# Minibinder recognition of a bacterial ester cyclase

Target, a bacterial ester cyclase: MSADDNKALVRRYIQEVWDKKNSAACDEFLASNNQRHLSPNATPLNREGQKQRLAGIRSAFPDISLTLEEIIAEGDRVAFRSTIRGTHQKIFLGIAPTGRQVTVSLLDIVRVENSRFVEHWGGPDFLDWLRQLGAVVSASQE

Starting minibinder: DDDDDDDDRDVFYPNLGDRIAAAFEAEIGQYKTREEIEEALEDIRYQFIIISGGISEDEARKTRANLISLVESALREYGKAEYIDELRALFR

Predicted structure:
């Protein structure tokens, strides 16, 4: 597939999974053995793991939305920068619901094979996300 | 100091299972219906799935066991031991 085709695939993924709040649509875009690397030392998530991760995030932030800010592609890889927004309505990583609205930057790279994602690196700025919820203590706080 | 590569461990990474269980325990006395308790247990499973993606398989296994044990203890303490089998089924 061309780089333009791969970018279009990512835009459709965002539309179908994120804009429509439909984790089941991952079956159209992710290979079943997709490898999402959230940390170099963690076991990668396959498609079912990614779907469950999205369900958990959406449970805590039911209004969560993703805006695509920038997208570039070369060969079989697409890199994209996004912003998520949501309101903290249920427990999230041990943090009781705060009612706070978050705005969090994401950087992602996906590798495309046969019109499906087969690998995925990156994700949200998780430290900033938790800081916006009041969960991270900076060294400058008293 | 650079030897402590987990500086946010007590706030961010270590004890996340403990934090999830503590948040559940803090709210368990407010749940009035079976549906509310079952939803809270599902939320615990979702939060474990989110944590597990960011840690090693060995740490995920230990976190899972510890989280289940702490939630079981909270269920027993608040007279809700009937939900322990459901909790275990969610983590199979």
């Amino acid at each position: 597939m061309s780089a333009d085709d791969n970018k279009a695939l990512v835009r459709r993924y965002i539309q179908e999974v994120w804009d429509k709040k439909n984790s089941a649509a991952c079956d159209e875009f992710l290979a079943s053995n997709n490898q999402r690397h959230l940390s170099p030392n963690a076991t990668p998530l396959n498609r079912e793991g990614q779907k469950q991760r999205l369900a958990g995030i959406r449970s805590a932030f039911p209004d969560i939305s993703l805006t695509l800010e920038e997208i570039i592609a070369e060969g079989d890889r697409v890199a994209f920068r996004s912003t998520i927004r949501g309101t903290h309505q249920k427990i999230f990583l041990g943090i009781a619901p705060t009612g706070r609205q978050v705005t969090v930057s994401l950087l992602d790279i996906v590798r495309v094979e046969n019109s499906r994602f087969v690998e995925h690196w990156g994700g949200p700025d998780f430290l900033d996300w938790l800081r916006q919820l009041g969960a991270v203590v900076s060294a400058s706080q008293e | 100091d650079d030897d402590d590569d987990d500086d946010d461990r007590d706030v961010f990474y270590p004890n996340l299972g403990d934090r999830i269980a503590a948040a559940f325990e803090a709210e368990i006395g407010q749940y009035k219906t079976r549906e509310e308790i079952e939803e809270a247990l599902e939320d615990i499973r979702y939060q474990f799935i989110i944590i597990s993606g960011g840690i090693s398989e060995d740490e995920a296994r230990k976190t899972r066991a510890n989280l289940i044990s702490l939630v079981e203890s909270a269920l027993r303490e608040y007279g809700k031991a009937e939900y322990i089998d459901e909790l275990r089924a969610l983590f199979r």

Nothing here is measured: both the structures and the effects on binding are computed predictions.

## The second helix and flanking loops

The first mutant changes the binder's Asp43 to Gln and Gln47 to Phe, and is computed to be strongly unfavorable. In the starting design, Asp43 hydrogen-bonds to target Ser59 and forms a salt bridge with target Lys90. Gln47 rests against target Ile91 and Phe92 and hydrogen-bonds to the backbone of Leu93. The mutant, which gives up both a charge and a hydrogen-bonding amide at these sites, has no reliable placement on the target. The starting sequence remains the working design.

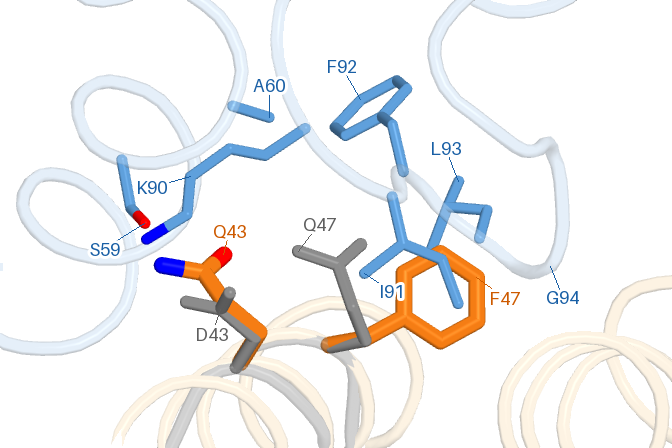
Asp43 to Gln and Gln47 to Phe, overlaid on the earlier pose near target Ser59 and Lys90 to Gly94, with old side chains gray, new ones orange and target residues blue. In every panel, a dashed line is a polar contact in that particular model; some don't hold up in repeat predictions, and the text doesn't count them.

Replacing binder Ser56 with Val and Glu57 with Phe gives a much weaker expected binder. The original residues only graze target Asn41, Ala42 and Thr43. Such light contacts do not explain why the model can no longer settle on a complex.

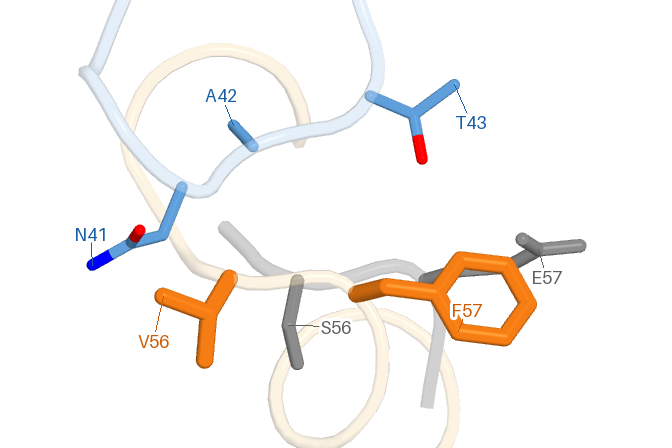
Ser56 to Val and Glu57 to Phe, beside target Asn41, Ala42 and Thr43.

With Phe12 to Trp and Gly53 to Lys, the binder comes out far behind in the prediction. Its Phe12 lies against target Phe126 and Leu130, while Gly53 skims target Leu38, Ser39, Ala42 and Leu45. Both replacements add bulk, and either could account for the loss of a credible pose.

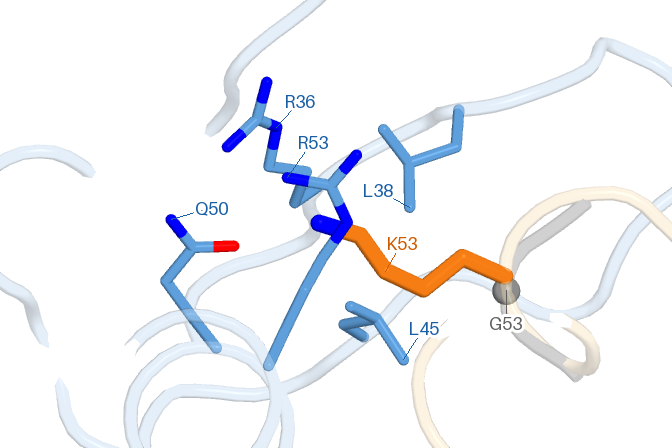
Gly53 to Lys, overlaid on the earlier pose near target Leu38, Leu45 and Arg53.

Binder Arg9 to Leu leaves the prediction essentially level. The arginine has no consistent partner and the leucine merely brushes target Leu127 and Arg131, so this loop position seems to contribute little. The working design keeps Arg9.

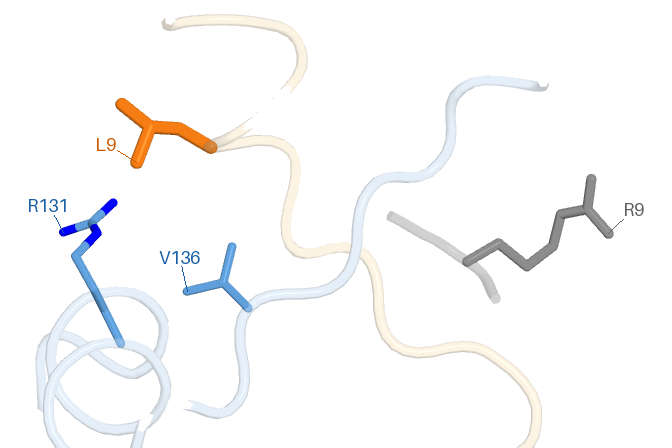
Arg9 to Leu near target Arg131 and Val136, with the old binder overlaid on the new pose.

Changing binder Gly53 to Ala and Ser56 to Pro is computed to be favorable. The new methyl group in the second helix settles against target Leu45, while the loop proline keeps serine's light touch on target Asn41 and Ala42. Binder Glu57 gains a hydrogen bond to target Thr43, and binder Ile51 loses its packing on target Leu93. Better nonpolar packing and a stiffer loop could each help. This mutant becomes the working design.

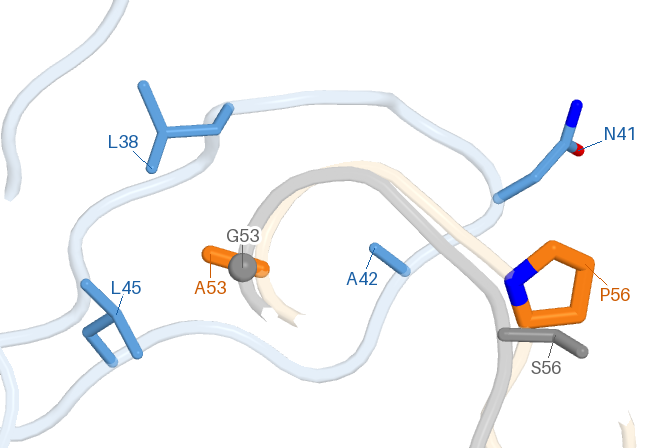
Gly53 to Ala and Ser56 to Pro, with target Leu38, Asn41, Ala42 and Leu45.

The mutant combining Asp7 to Ala with Gln47 to Phe is far less likely to bind, by the model, and finds no dependable pose. Binder Asp7 is only in marginal contact with target Ser138 and Ser140, whereas Gln47 now hydrogen-bonds to the target backbone at Leu93 and Gly94. A phenyl ring cannot make such bonds, so it is the likelier cause.

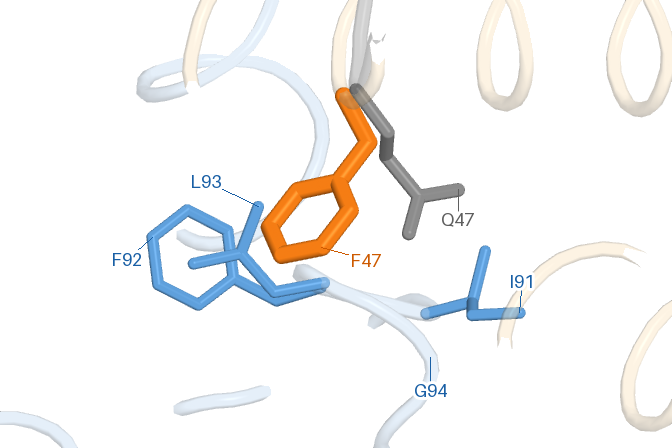
Gln47 to Phe, overlaid on the earlier pose beside target Ile91 to Gly94.

Binder Ala53 to Met, on its own, is computed to be highly unfavorable. Alanine fits against target Leu45, but with methionine no convincing complex forms. Both are nonpolar, which suggests a limit on size where the helix runs close to the target.

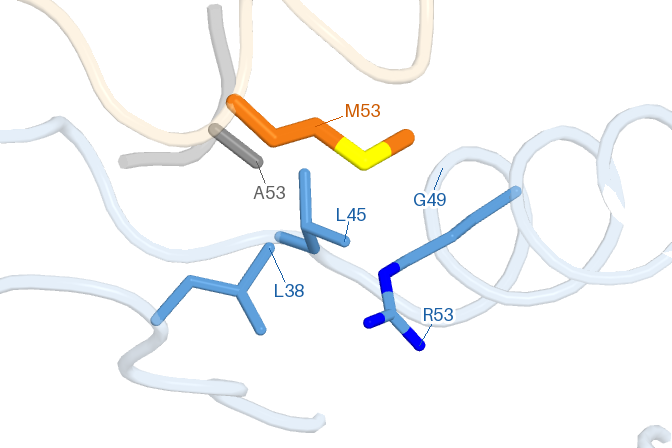
Ala53 to Met among target Leu38, Leu45, Gly49 and Arg53.

## The first helix and the central contacts

Binder Ala23 to Gln makes no appreciable difference to predicted binding. This first-helix position stays against target Ile91 and trades target Gly94 for Ala96. There is apparently room for a longer, polar side chain but no reward, and alanine stays.

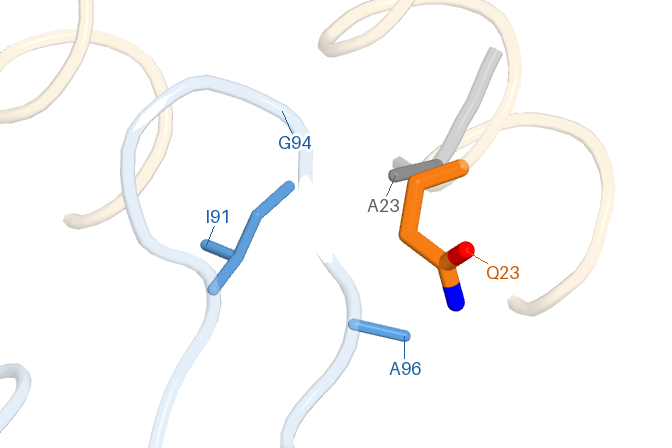
Ala23 to Gln near target Ile91, Gly94 and Ala96.

Replacing binder Arg45 with Leu is computed to be neutral. A hydrogen bond to target Gln52 gives way to a glancing contact, while binder Ile51 regains its packing on target Leu93. The bond may be worth little, or the two changes may cancel. Arginine is retained.

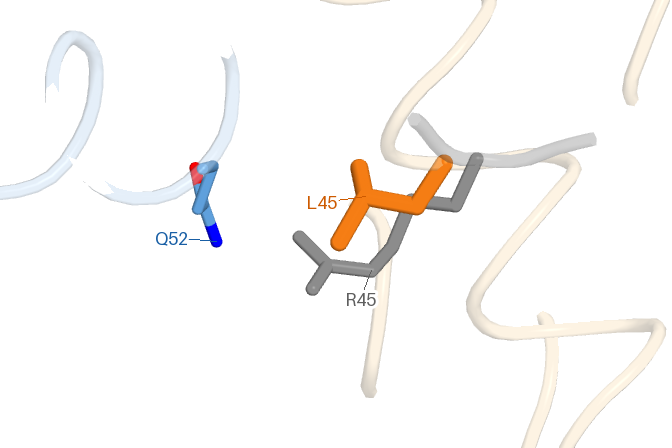
Arg45 to Leu beside target Gln52.

A much weaker binder is expected from Phe12 to Met together with Ile49 to Pro, and its position on the target is unresolved. Binder Phe12 has no lasting contact in the current working design, but Ile49 leans on target Gln52 and Arg53. Proline lacks the backbone NH that a helix needs, so distortion of the second helix is a plausible explanation.

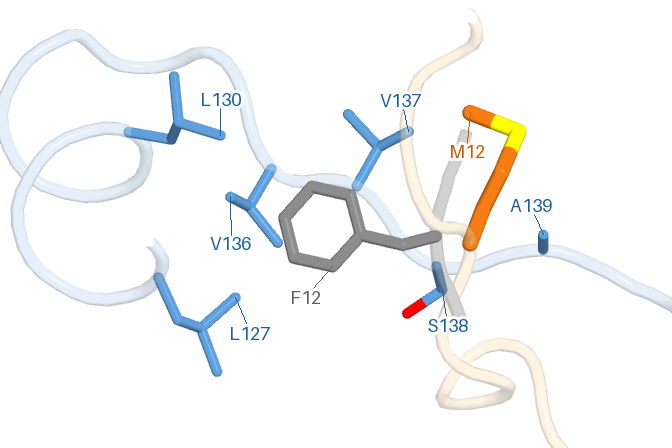
Phe12 to Met near target Leu127, Leu130 and Val136 to Ala139.

Binder Gln47 to Tyr falls far behind in the prediction. Glutamine fits against target Ile91 and Phe92 while bonding to the adjoining backbone; tyrosine yields no trustworthy pose. As with phenylalanine, a six-membered ring may be too large here, or unable to offer a hydrogen bond in the right place.

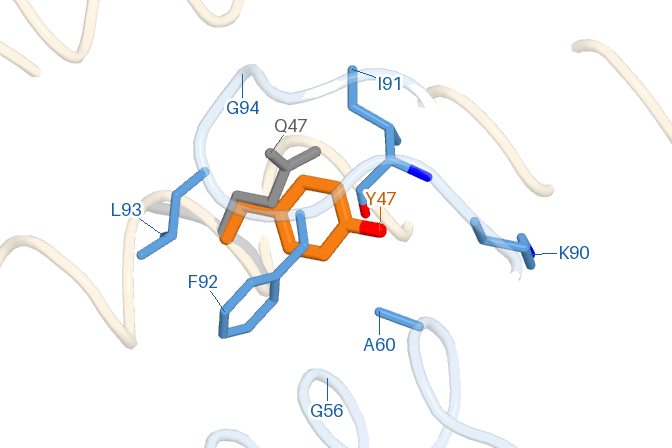
Gln47 to Tyr, overlaid on the earlier pose near target Gly56, Ala60 and Lys90 to Gly94.

Binder Ala53 to Leu with Glu57 to Arg is much less likely to bind, by the model. The original residues contact target Leu45 and hydrogen-bond to target Thr43, respectively, and the mutant has no well-defined complex. Crowding at binder position 53 would match the methionine result, although the charge reversal may contribute.

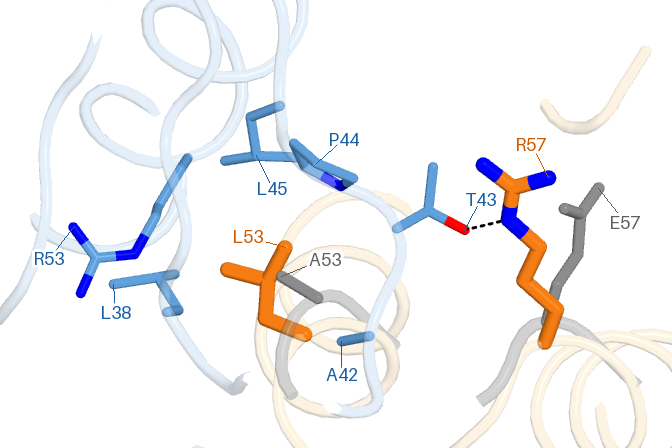
Ala53 to Leu and Glu57 to Arg, near target Leu38, Ala42 to Leu45 and Arg53.

The prediction is also strongly unfavorable for binder Arg9 to Gln with Asp43 to Trp, which cannot be placed with confidence. Position 9 has already tolerated leucine, so suspicion falls on the tryptophan, a bulky ring replacing the carboxylate that engages target Ser59 and Lys90.

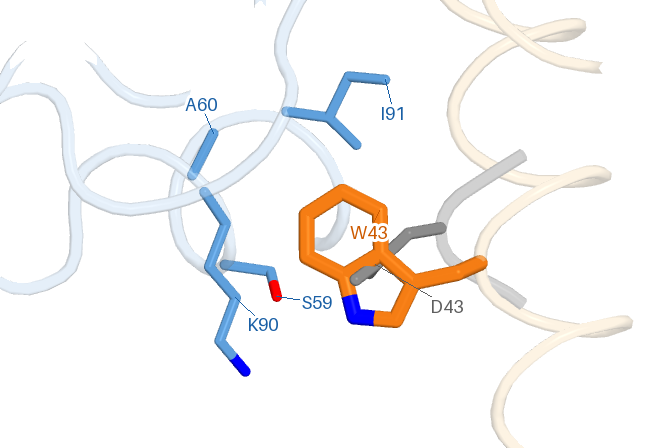
Asp43 to Trp near target Ser59, Ala60, Lys90 and Ile91.

## The helix ends and the binding face

Binder Asp7 to Ala and Glu57 to Pro together come out about even with the working design, and are not kept. Position 7 loses its faint contacts. Proline, at the start of the third helix, only brushes target Asn41 and Thr43, and binder Ile51 again meets target Leu93. The glutamate's hydrogen bond seems dispensable, and the tolerance of Ala7 further implicates Phe47 in the earlier pairing.

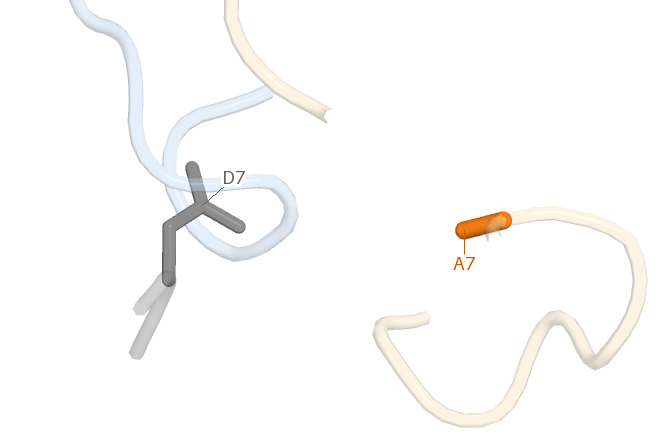
Asp7 to Ala, with the old binder overlaid on the new pose and no target residue near enough to draw.

Binder Gly54 to Tyr is expected to be a stronger binder. Glycine, at the end of the second helix, hardly reaches target Ser39 and Ala42, but the tyrosine ring lies against target Leu38 and Phe126. Covering this nonpolar surface probably outweighs the lost hydrogen bond between binder Glu57 and target Thr43. Tyr54 joins the working design.

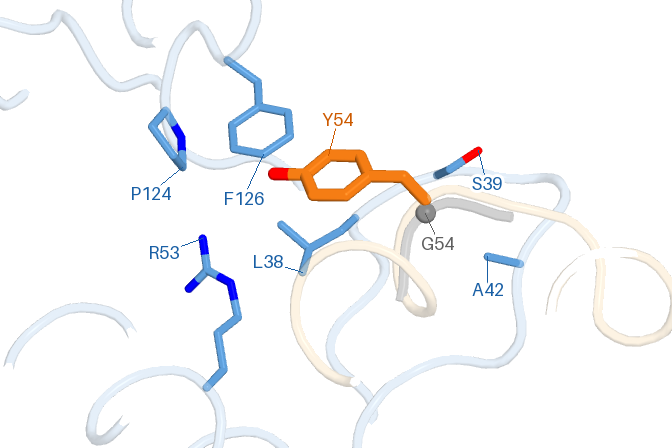
Gly54 to Tyr among target Leu38, Ser39, Ala42, Pro124 and Phe126.

With binder Tyr46 to Asn and Ile49 to Val, the mutant comes out far ahead in the prediction. Tyrosine spans target Gln52, Ala55 and Gly56, whereas asparagine meets only Gln52. Valine keeps isoleucine's contacts with target Gln52 and Arg53 and adds target Leu45 and Gly49. Binder Arg45 now packs against target Gln52 instead of hydrogen-bonding to it, and the salt bridge from binder Asp43 disappears. Smaller side chains may let the helix seat more closely, though neither replacement is tested alone. Both are carried forward.

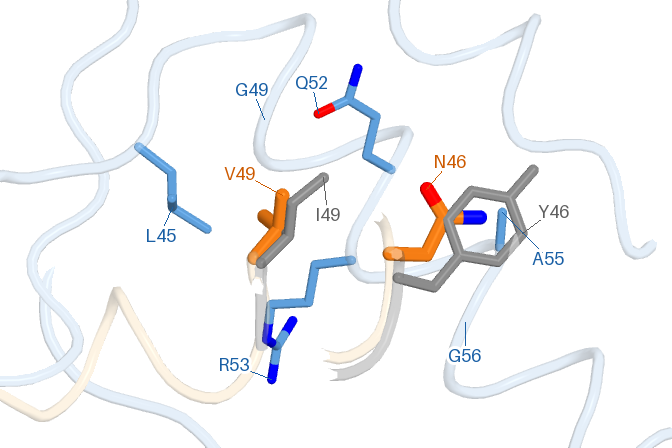
Tyr46 to Asn and Ile49 to Val, facing target Leu45, Gly49, Gln52, Arg53, Ala55 and Gly56.

Binder Gln47 to His with Ile55 to Leu is about as likely to bind as the working design, by the model. Histidine preserves the packing on target Phe92 and Leu93 and the bond to the Leu93 backbone, and also reaches target Gly56. Its compact ring has a donor positioned differently from tyrosine's, which may explain why it is tolerated. Leucine, like isoleucine, only skims target Asn41 to Thr43. Neither replacement is adopted.

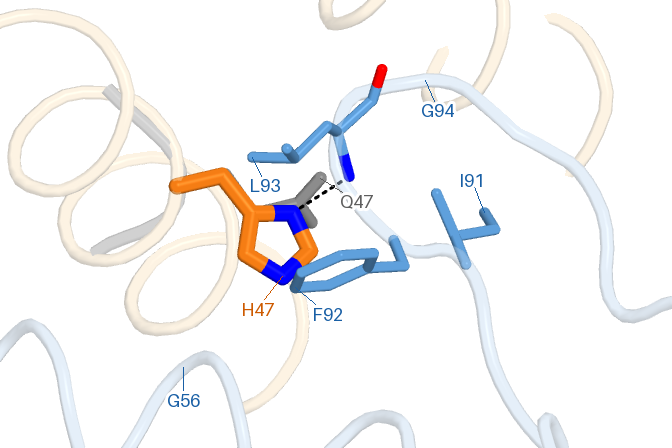
Gln47 to His near target Gly56 and Ile91 to Gly94.

## What the target asks of a binder

The best design overall carries Asn46, Val49, Ala53, Tyr54 and Pro56. It is predicted to bind far better than the start, with a confidently modelled interface.

Final sequence: DDDDDDDDRDVFYPNLGDRIAAAFEAEIGQYKTREEIEEALEDIRNQFVIISAYIPEDEARKTRANLISLVESALREYGKAEYIDELRALFR

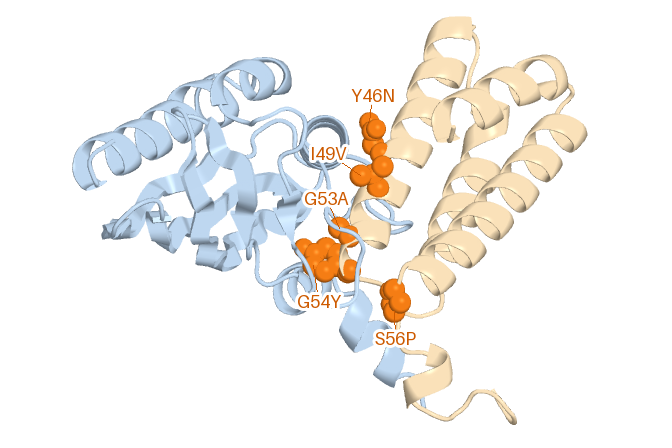
The final complex, with the target pale blue, the binder pale orange and side chains that differ from the start as orange spheres.

The predictions favor a closely fitted second helix. Binder position 47 suits a compact hydrogen-bond donor, Gln or His, directed at the backbone of target Leu93. Binder Ile20, Ile50 and Ile51, never varied, surround that leucine with nonpolar surface. The smaller pair Asn46 and Val49 is preferred opposite target Gln52, Ala53 suits the space by target Leu38 and Leu45, and Tyr54 supplies an aromatic ring for target Leu38 and Phe126.

The model disfavors Phe or Tyr at binder position 47 and long side chains at 53. On evidence from paired replacements only, proline at 49 and the loss of Asp43 also look risky, even though that aspartate's salt bridge does not persist. The exchanges at binder positions 9 and 23 and the hydrogen bonds from Arg45 and Glu57 appear to matter much less than the fit of the helix itself.